# A nanobody interface on the helical face of PilT

A leucine projecting from a helix of the bacterial twitching motility protein PilT marks the centre of the site examined here. Side chains from CDR1 and CDR2 of the starting nanobody gather around it, while CDR3 lies against a neighbouring patch. Every structure and outcome described is computed, and none rests on a binding measurement.

Target sequence: MRLLIDTHVLLWAMSGDKRLSKRAEATMLNADAVFVSAASIWEISIKSALGKLDADVKELVARMADAGFRELPVTAAHAATVRELPDIHRDPFDRMLVAQAITEPLRLLSDDDNVAKCTDLVIRV

Starting nanobody: QLQLVESGGGLVQAGGSMRLSCAASRNYFGWIYGWHRQAPGKQRELVAKIFGETALYADSVKGRFTISRDNTKNTVYLQMNSLKVEDTAVYYCAARALGSTWSYWGQGTQVTVSS

Structure prediction before any mutation:
Amino acid sequence: MRLLIDTHVLLWAMSGDKRLSKRAEATMLNADAVFVSAASIWEISIKSALGKLDADVKELVARMADAGFRELPVTAAHAATVRELPDIHRDPFDRMLVAQAITEPLRLLSDDDNVAKCTDLVIRV
Amino acid sequence: QLQLVESGGGLVQAGGSMRLSCAASRNYFGWIYGWHRQAPGKQRELVAKIFGETALYADSVKGRFTISRDNTKNTVYLQMNSLKVEDTAVYYCAARALGSTWSYWGQGTQVTVSS
């Protein structure tokens, strides 16, 4: 199973946060590949710059690579797919993750009900 | 580099209990840890693995062994209960990245279960 994880799942996995559900852990433990979108790194950078997240973003990217997370770049095809999404979820970062999941395809780990409504590819965690 | 050091092995009677410890030199959240064992003349086999707080076990040890992790101490444990002579092996702590093969190994600790 090839996974795309959302920004919260990434942050919780990389900090040992107990908010990461057992379902998310089991799914990642058994996955063939776990992808992290550049959109999630961009979101983290914005939150860090605003003081809303205490993260060294370059260090996080290095640790992700060491832990076996694979980078998923944002492409024009991903961006075009955003246009086709239902108008349920307005967060542009989450909409990009959904578009990438549909386009690749990948299964998307998320705990967000609105993200889950956008596609059957979501695994609720 | 990640260094793994096992401790706690030794001689134990069948039916007994033993706890193995694996001290990791660094705290690597996001990594998978596991215990493997190799009995004489046999291939090394996975016994248990853990990611976060979620553990998976080989069928041969399920219900008898428990893997756990203490993130504050960078230590992984294997609690072995109801030990059988068939559990006699060198036990290795190991670590791997997601979607990868086991890349880091300890030197192993001998567990001998006598009847």

Numbering runs sequentially along each chain, without an antibody scheme, making the central leucine target Leu29. Substitutions always belong to the binder. Each design is built on and compared with the template, the best sequence so far.

## The central helix and its flanks

The first design carries T54V. Thr54 in CDR2 hydrogen-bonds to target Glu25 through both backbone and side chain, and rests against Glu25 and Ala26. The substitution is predicted to be deleterious, and no reliable binding geometry emerges. Valine has nearly the shape of threonine but no hydroxyl, suggesting that the bond to the carboxylate matters.

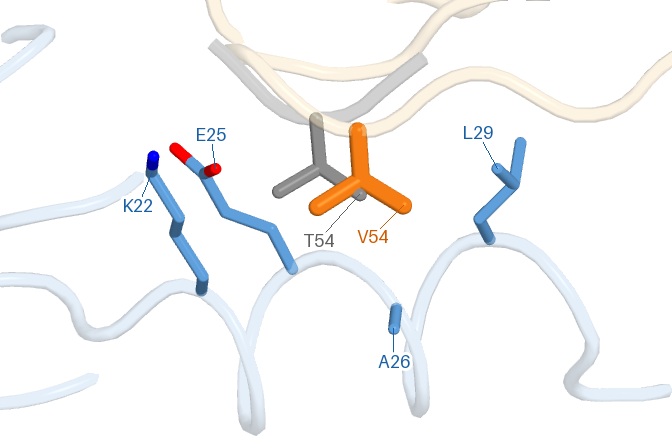
T54V, with the old side chain in gray, the new in orange, and target Lys22, Glu25, Ala26 and Leu29 in blue. Only one of the repeated predictions is pictured each time, with dashes for its possible hydrogen bonds; the discussion ignores those that don't recur across predictions.

F29S replaces a CDR1 ring that covers target Met14, Ser15 and Gly16. The result is a predicted loss. Ser29 hydrogen-bonds to the Met14 backbone, while binder Ala97 loses its contact with target Ala67. A small polar group probably cannot make up for the surface that the ring buries.

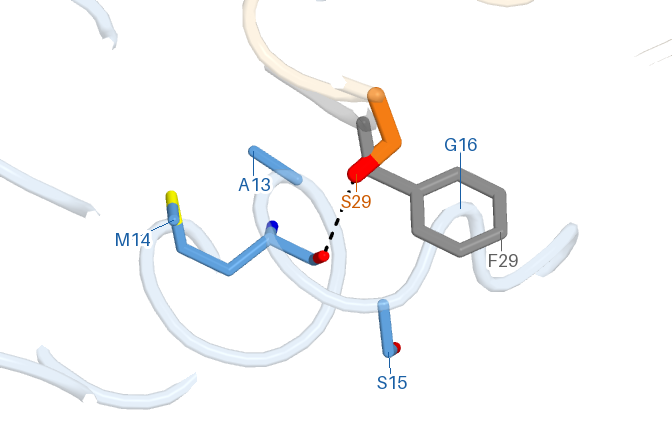
F29S beside target Ala13, Met14, Ser15 and Gly16.

G52P/L98W alters Gly52, which grazes target Glu25, and CDR3 Leu98, which contacts target Met28, Val34, Gly68 and Phe69 and shares a backbone hydrogen bond with Ala67. This design is far inferior by the score and cannot be placed with confidence. Proline may distort CDR2, or tryptophan may crowd the patch under CDR3.

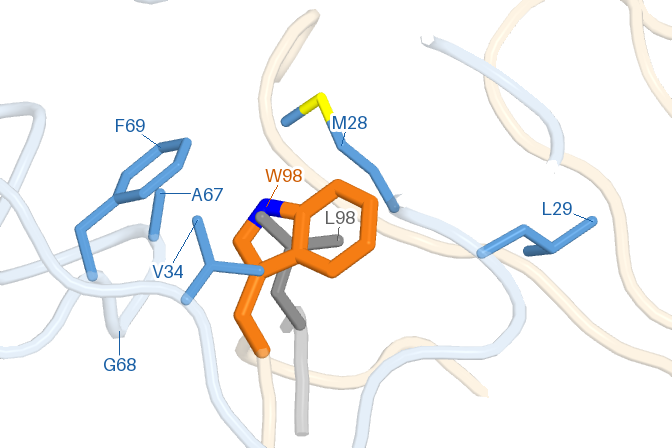
L98W among target Met28, Val34, Ala67 and Phe69.

I32L changes a CDR1 residue that leans on target Leu29. A large predicted loss follows, and the binding mode becomes uncertain. Since the two side chains are hydrophobic isomers, the position of the branch is the likely cause.

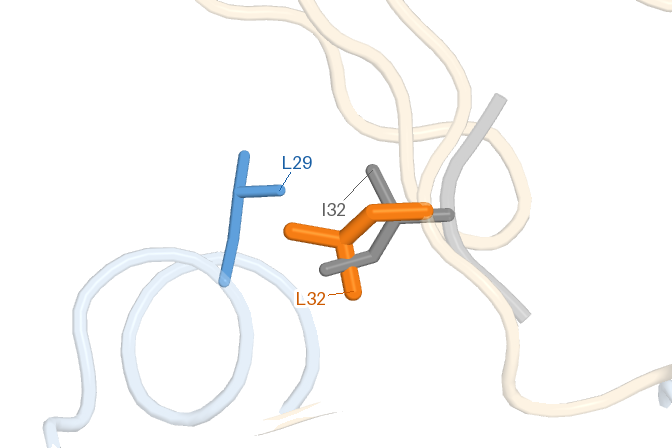
I32L next to target Leu29.

## CDR2 around target Glu25

In E53R, the original glutamate forms a salt bridge with target Lys18 and a backbone hydrogen bond to Glu25. Reversing the charge is predicted to be neutral, so the template is unchanged. Arg53 keeps the backbone bond, forms a salt bridge with Glu25 and hydrogen-bonds to the main chain of target Lys18 and Leu20. One set of polar contacts appears to replace another of similar worth.

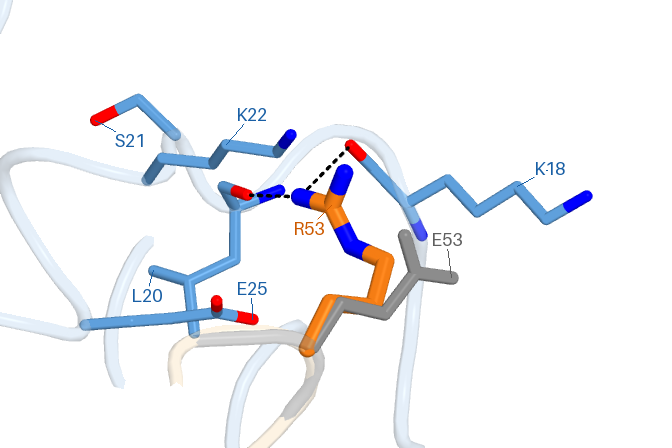
E53R with target Lys18, Leu20 and Glu25.

F51M/T54V again removes the hydroxyl that binds target Glu25, and also replaces Phe51, which lies across target Glu25, Met28 and Leu29. The pair is predicted to be strongly deleterious, with no dependable pose. The loss exceeds that of T54V alone, suggesting that flexible methionine stands in poorly for the flat ring.

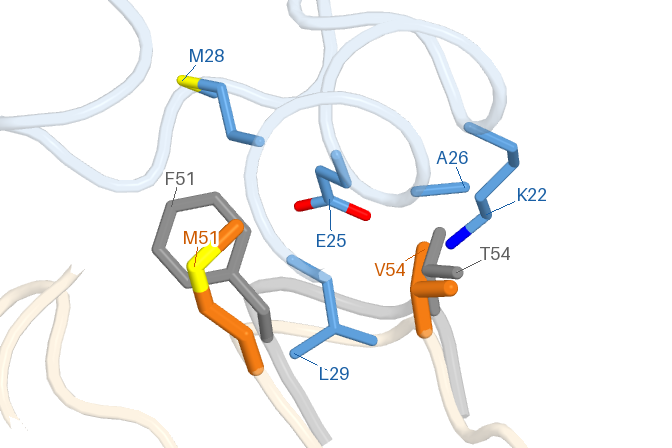
F51M/T54V against target Glu25, Ala26, Met28 and Leu29.

F51H/E53K changes the same ring along with the glutamate paired with target Lys18. By the score it is much inferior, and its contacts cannot be assigned reliably. Histidine may be too polar for target Met28 and Leu29. The tolerance of Arg53 makes lysine the less likely cause, although neither substitution is isolated.

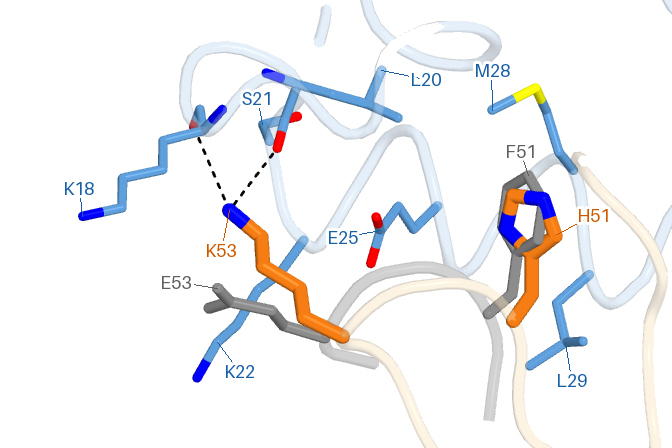
F51H/E53K near target Lys18, Glu25, Met28 and Leu29.

F29L/F51W shrinks the side chain over target Met14 to Gly16 and enlarges the one over Glu25, Met28 and Leu29. The predicted loss is large, and the complex is poorly defined. Reduced coverage by leucine and crowding by tryptophan are both plausible.

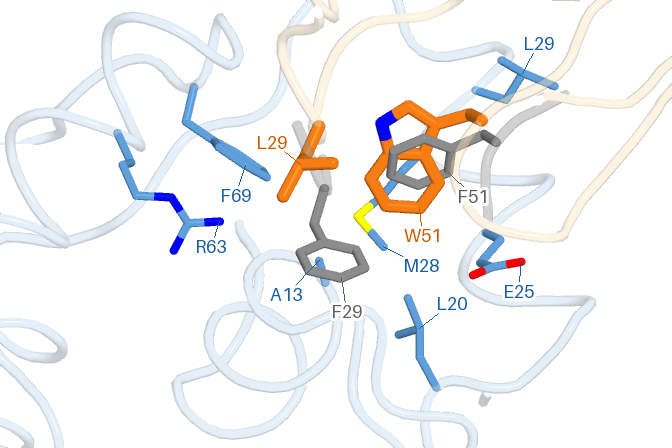
F29L/F51W with target Ala13, Leu20, Glu25, Met28, Leu29 and Phe69.

## The CDR3 tip and the helix contacts

G52A/L98T adds a methyl group near target Glu25 and shortens the leucine that reaches target Met28 and Val34. It is inferior by the score and lacks a trustworthy pose. Alanine could constrain the CDR2 turn, or β-branched threonine could disturb the backbone pairing with target Ala67.

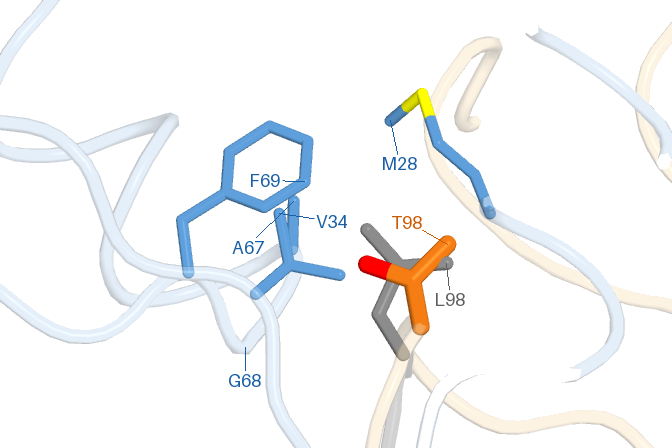
L98T facing target Met28, Val34, Ala67 and Phe69.

L98Q alone puts an amide in place of that leucine, which spans target Met28, Val34, Gly68 and Phe69. The result is a large predicted gain, and this design becomes the template. Gln98 keeps the backbone bond to Ala67 and lies along Ala67, Gly68 and Phe69, giving up Met28 and Val34. Elsewhere, binder Phe51 reaches target Leu20, and binder Arg96 hydrogen-bonds to the backbone of target Leu29. Glutamine shows no side-chain hydrogen bond to the target, so the benefit may come from a slender, solvent-compatible residue letting the loops settle better.

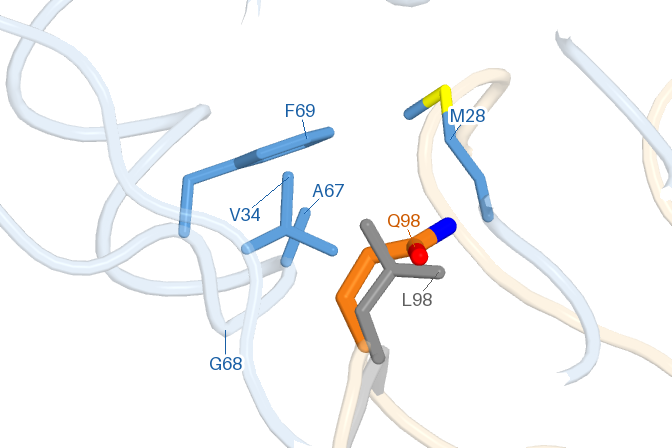
L98Q with target Met28, Val34, Ala67, Gly68 and Phe69.

On this template, K49W/T54M replaces a lysine resting on target Leu29 and the threonine bonded to Glu25. The combination is predicted to be strongly deleterious, leaving no credible binding mode. Methionine cannot reproduce the hydroxyl bond, and tryptophan may overfill the space around Leu29.

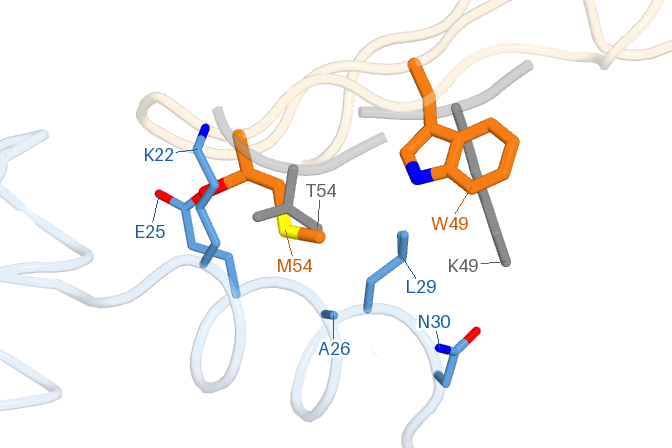
K49W/T54M along target Glu25, Ala26, Leu29 and Asn30.

E53Y/A97F introduces rings at Glu53, now linked only by its backbone bond to target Glu25, and at Ala97, which touches target Ala67. It is far inferior by the score. Tyr53 keeps that bond and meets target Lys18, while Phe97 covers Ala67 and Gly68. Binder Gln98 trades those two residues for target Val34, binder Phe51 leaves target Leu20, and binder Trp31 gains a bond to the backbone of target Asp66. Phe97 may displace Gln98, though tyrosine could share responsibility.

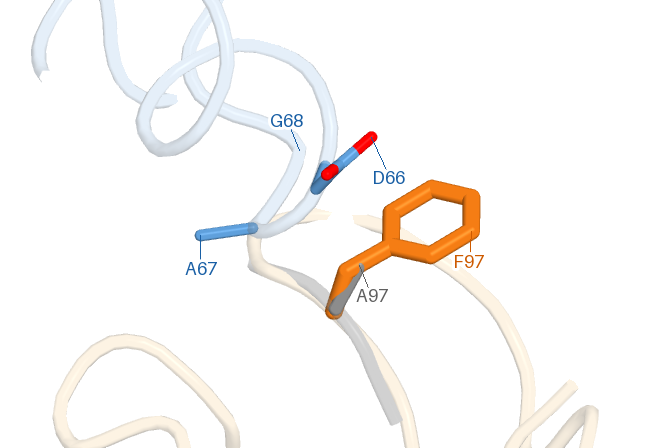
A97F over target Asp66, Ala67 and Gly68.

I32Y/T54S enlarges the residue on target Leu29 and trims a methyl from the one on Glu25 and Ala26. A large predicted loss results, without a well-defined complex. Serine retains a hydroxyl and position 32 is sensitive even to leucine, so tyrosine is the likelier cause, but the effects are not separated.

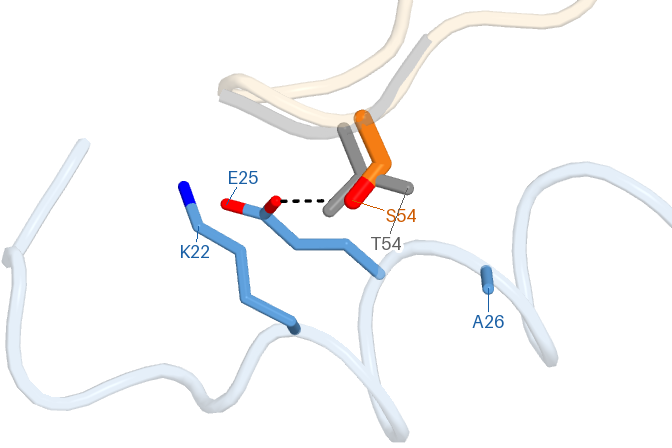
T54S beside target Lys22, Glu25 and Ala26.

## The rim of the interface

S100R changes a CDR3 serine with no persistent target contact. It is predicted to be neutral and is not retained. Arg100 comes near the like charge of target Arg70, where solvent may soften the repulsion.

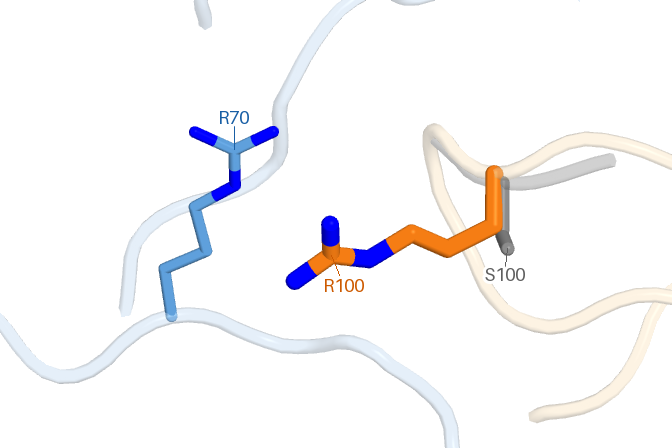
S100R near target Arg70.

G30E/K49R alters Gly30, which brushes target Ala13, Met14, Ala67 and Phe69, and Lys49, which rests on target Leu29. The score is essentially unchanged, and the template stands. Glu30 contacts Met14 and Ala67 and forms a salt bridge with target Arg63, while Arg49 stays on Leu29 and hydrogen-bonds to target Asn30. Binder Gln98, however, loses its packing against Ala67 and Gly68, which may offset these additions.

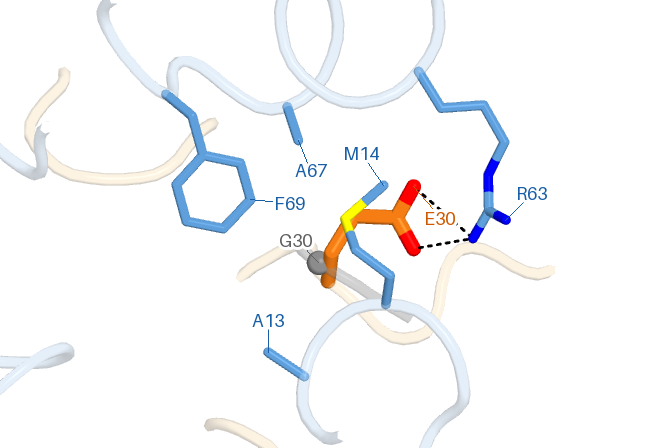
G30E among target Met14, Arg63, Ala67 and Phe69.

G52K places a long side chain where glycine only skims target Glu25. Neither gain nor loss is predicted, and it is not carried forward. Lys52 hydrogen-bonds to the backbones of target Trp12, Ser15 and Asp17 and lies against Ala13, Leu20 and Glu25. Binder Phe51 shifts from Leu20 to Ala13, and binder Lys49 bonds to target Asn30. The cost of stripping water from the new amine may cancel what it gains.

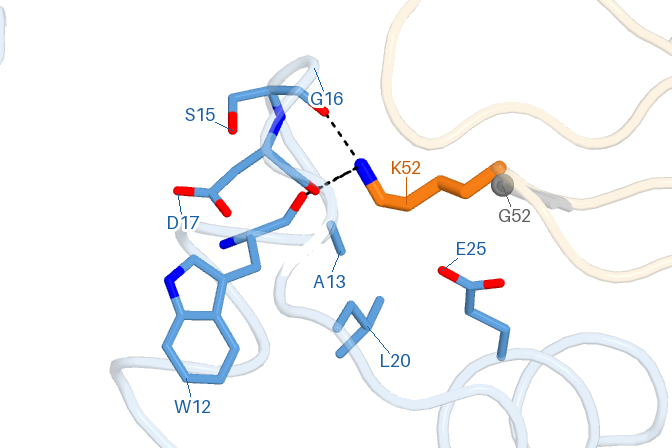
G52K with target Trp12, Ser15, Asp17, Leu20 and Glu25.

G99R replaces a CDR3 glycine in glancing contact with target Ala31, Asp32 and Arg70. It is predicted to be strongly deleterious. Arg99 finds no stable partner, binder Gln98 loses its packing against target Ala67 and Gly68, and binder Phe51 leaves target Leu20. Glycine probably permits the loop shape that positions its neighbour.

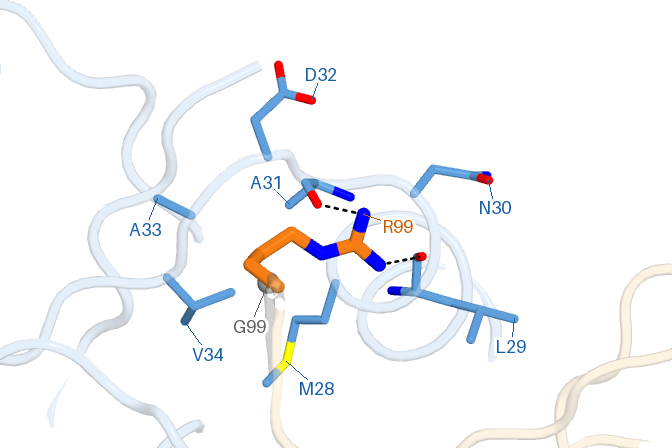
G99R alongside target residues Met28 to Val34.

E53S/A55G shortens Glu53, whose backbone bonds to target Glu25, and Ala55, which scarcely reaches target Leu29. The pair is predicted to be beneficial and joins L98Q in the template. Ser53 keeps the backbone bond and adds a side-chain bond to Glu25, while Gly55 makes no lasting contact. Replacing an acid near Glu25 with a hydroxyl plausibly helps, but so might the flexibility of glycine.

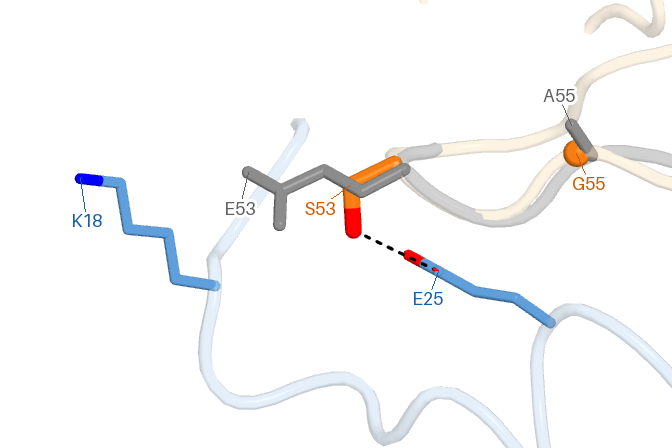
E53S/A55G with target Lys18 and Glu25.

G52L/S103A changes the glycine bordering target Glu25 and a CDR3 serine without a regular target partner. The predicted loss is large. Leu52 contacts target Ala13 and Glu25, and Ala103 remains unengaged. Binder Lys49 and Arg96 both lose hydrogen bonds to the backbone of target Leu29, while binder Trp31 exchanges packing against target Asp66 for a bond to its backbone. Branched leucine may wedge the surfaces apart where flexible lysine fits, although S103A cannot be excluded.

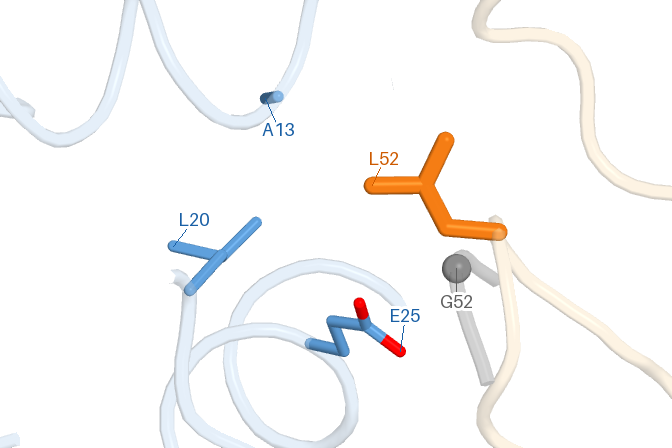
G52L against target Ala13, Leu20 and Glu25.

## The interface as a whole

The best design overall is E53S/A55G/L98Q. It is far superior to the starting nanobody by the score, and its interface is modelled with confidence.

Final sequence: QLQLVESGGGLVQAGGSMRLSCAASRNYFGWIYGWHRQAPGKQRELVAKIFGSTGLYADSVKGRFTISRDNTKNTVYLQMNSLKVEDTAVYYCAARAQGSTWSYWGQGTQVTVSS

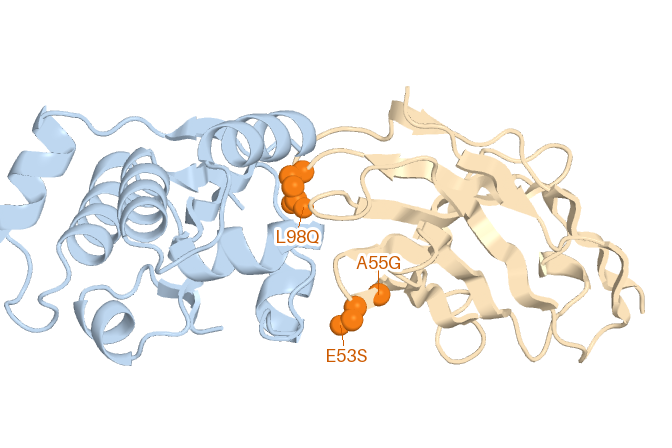
The final complex, with PilT in pale blue, the nanobody in pale orange and the side chains changed by E53S/A55G/L98Q as orange spheres.

The predictions favor a binder that encloses target Leu29 with Ile32, Phe51, Leu56 and the aliphatic stem of Lys49, while Lys49 and Arg96 bond to its backbone. Target Glu25 is best served by small hydroxyl residues: Thr54, and Ser53 in company with Gly55. On the flanks, the models prefer aromatic Phe29 over target Met14 to Gly16 and retain Trp31 and small Ala97 against target Ala67. Their clearest gain comes from Gln98 lying along target Ala67 to Phe69, with glycine kept at position 99.

The predictions disfavor removing the hydroxyl at binder position 54, reshaping Ile32, reducing Phe29 to serine or placing arginine at 99. Replacing Phe51, or adding bulky hydrophobic residues at 49, 52, 97 or 98, also fares poorly, though that evidence comes only from paired substitutions. New salt bridges at the rim bring no predicted gain in binding, so they appear less valuable than preserving the fit around target Glu25, Leu29 and Ala67.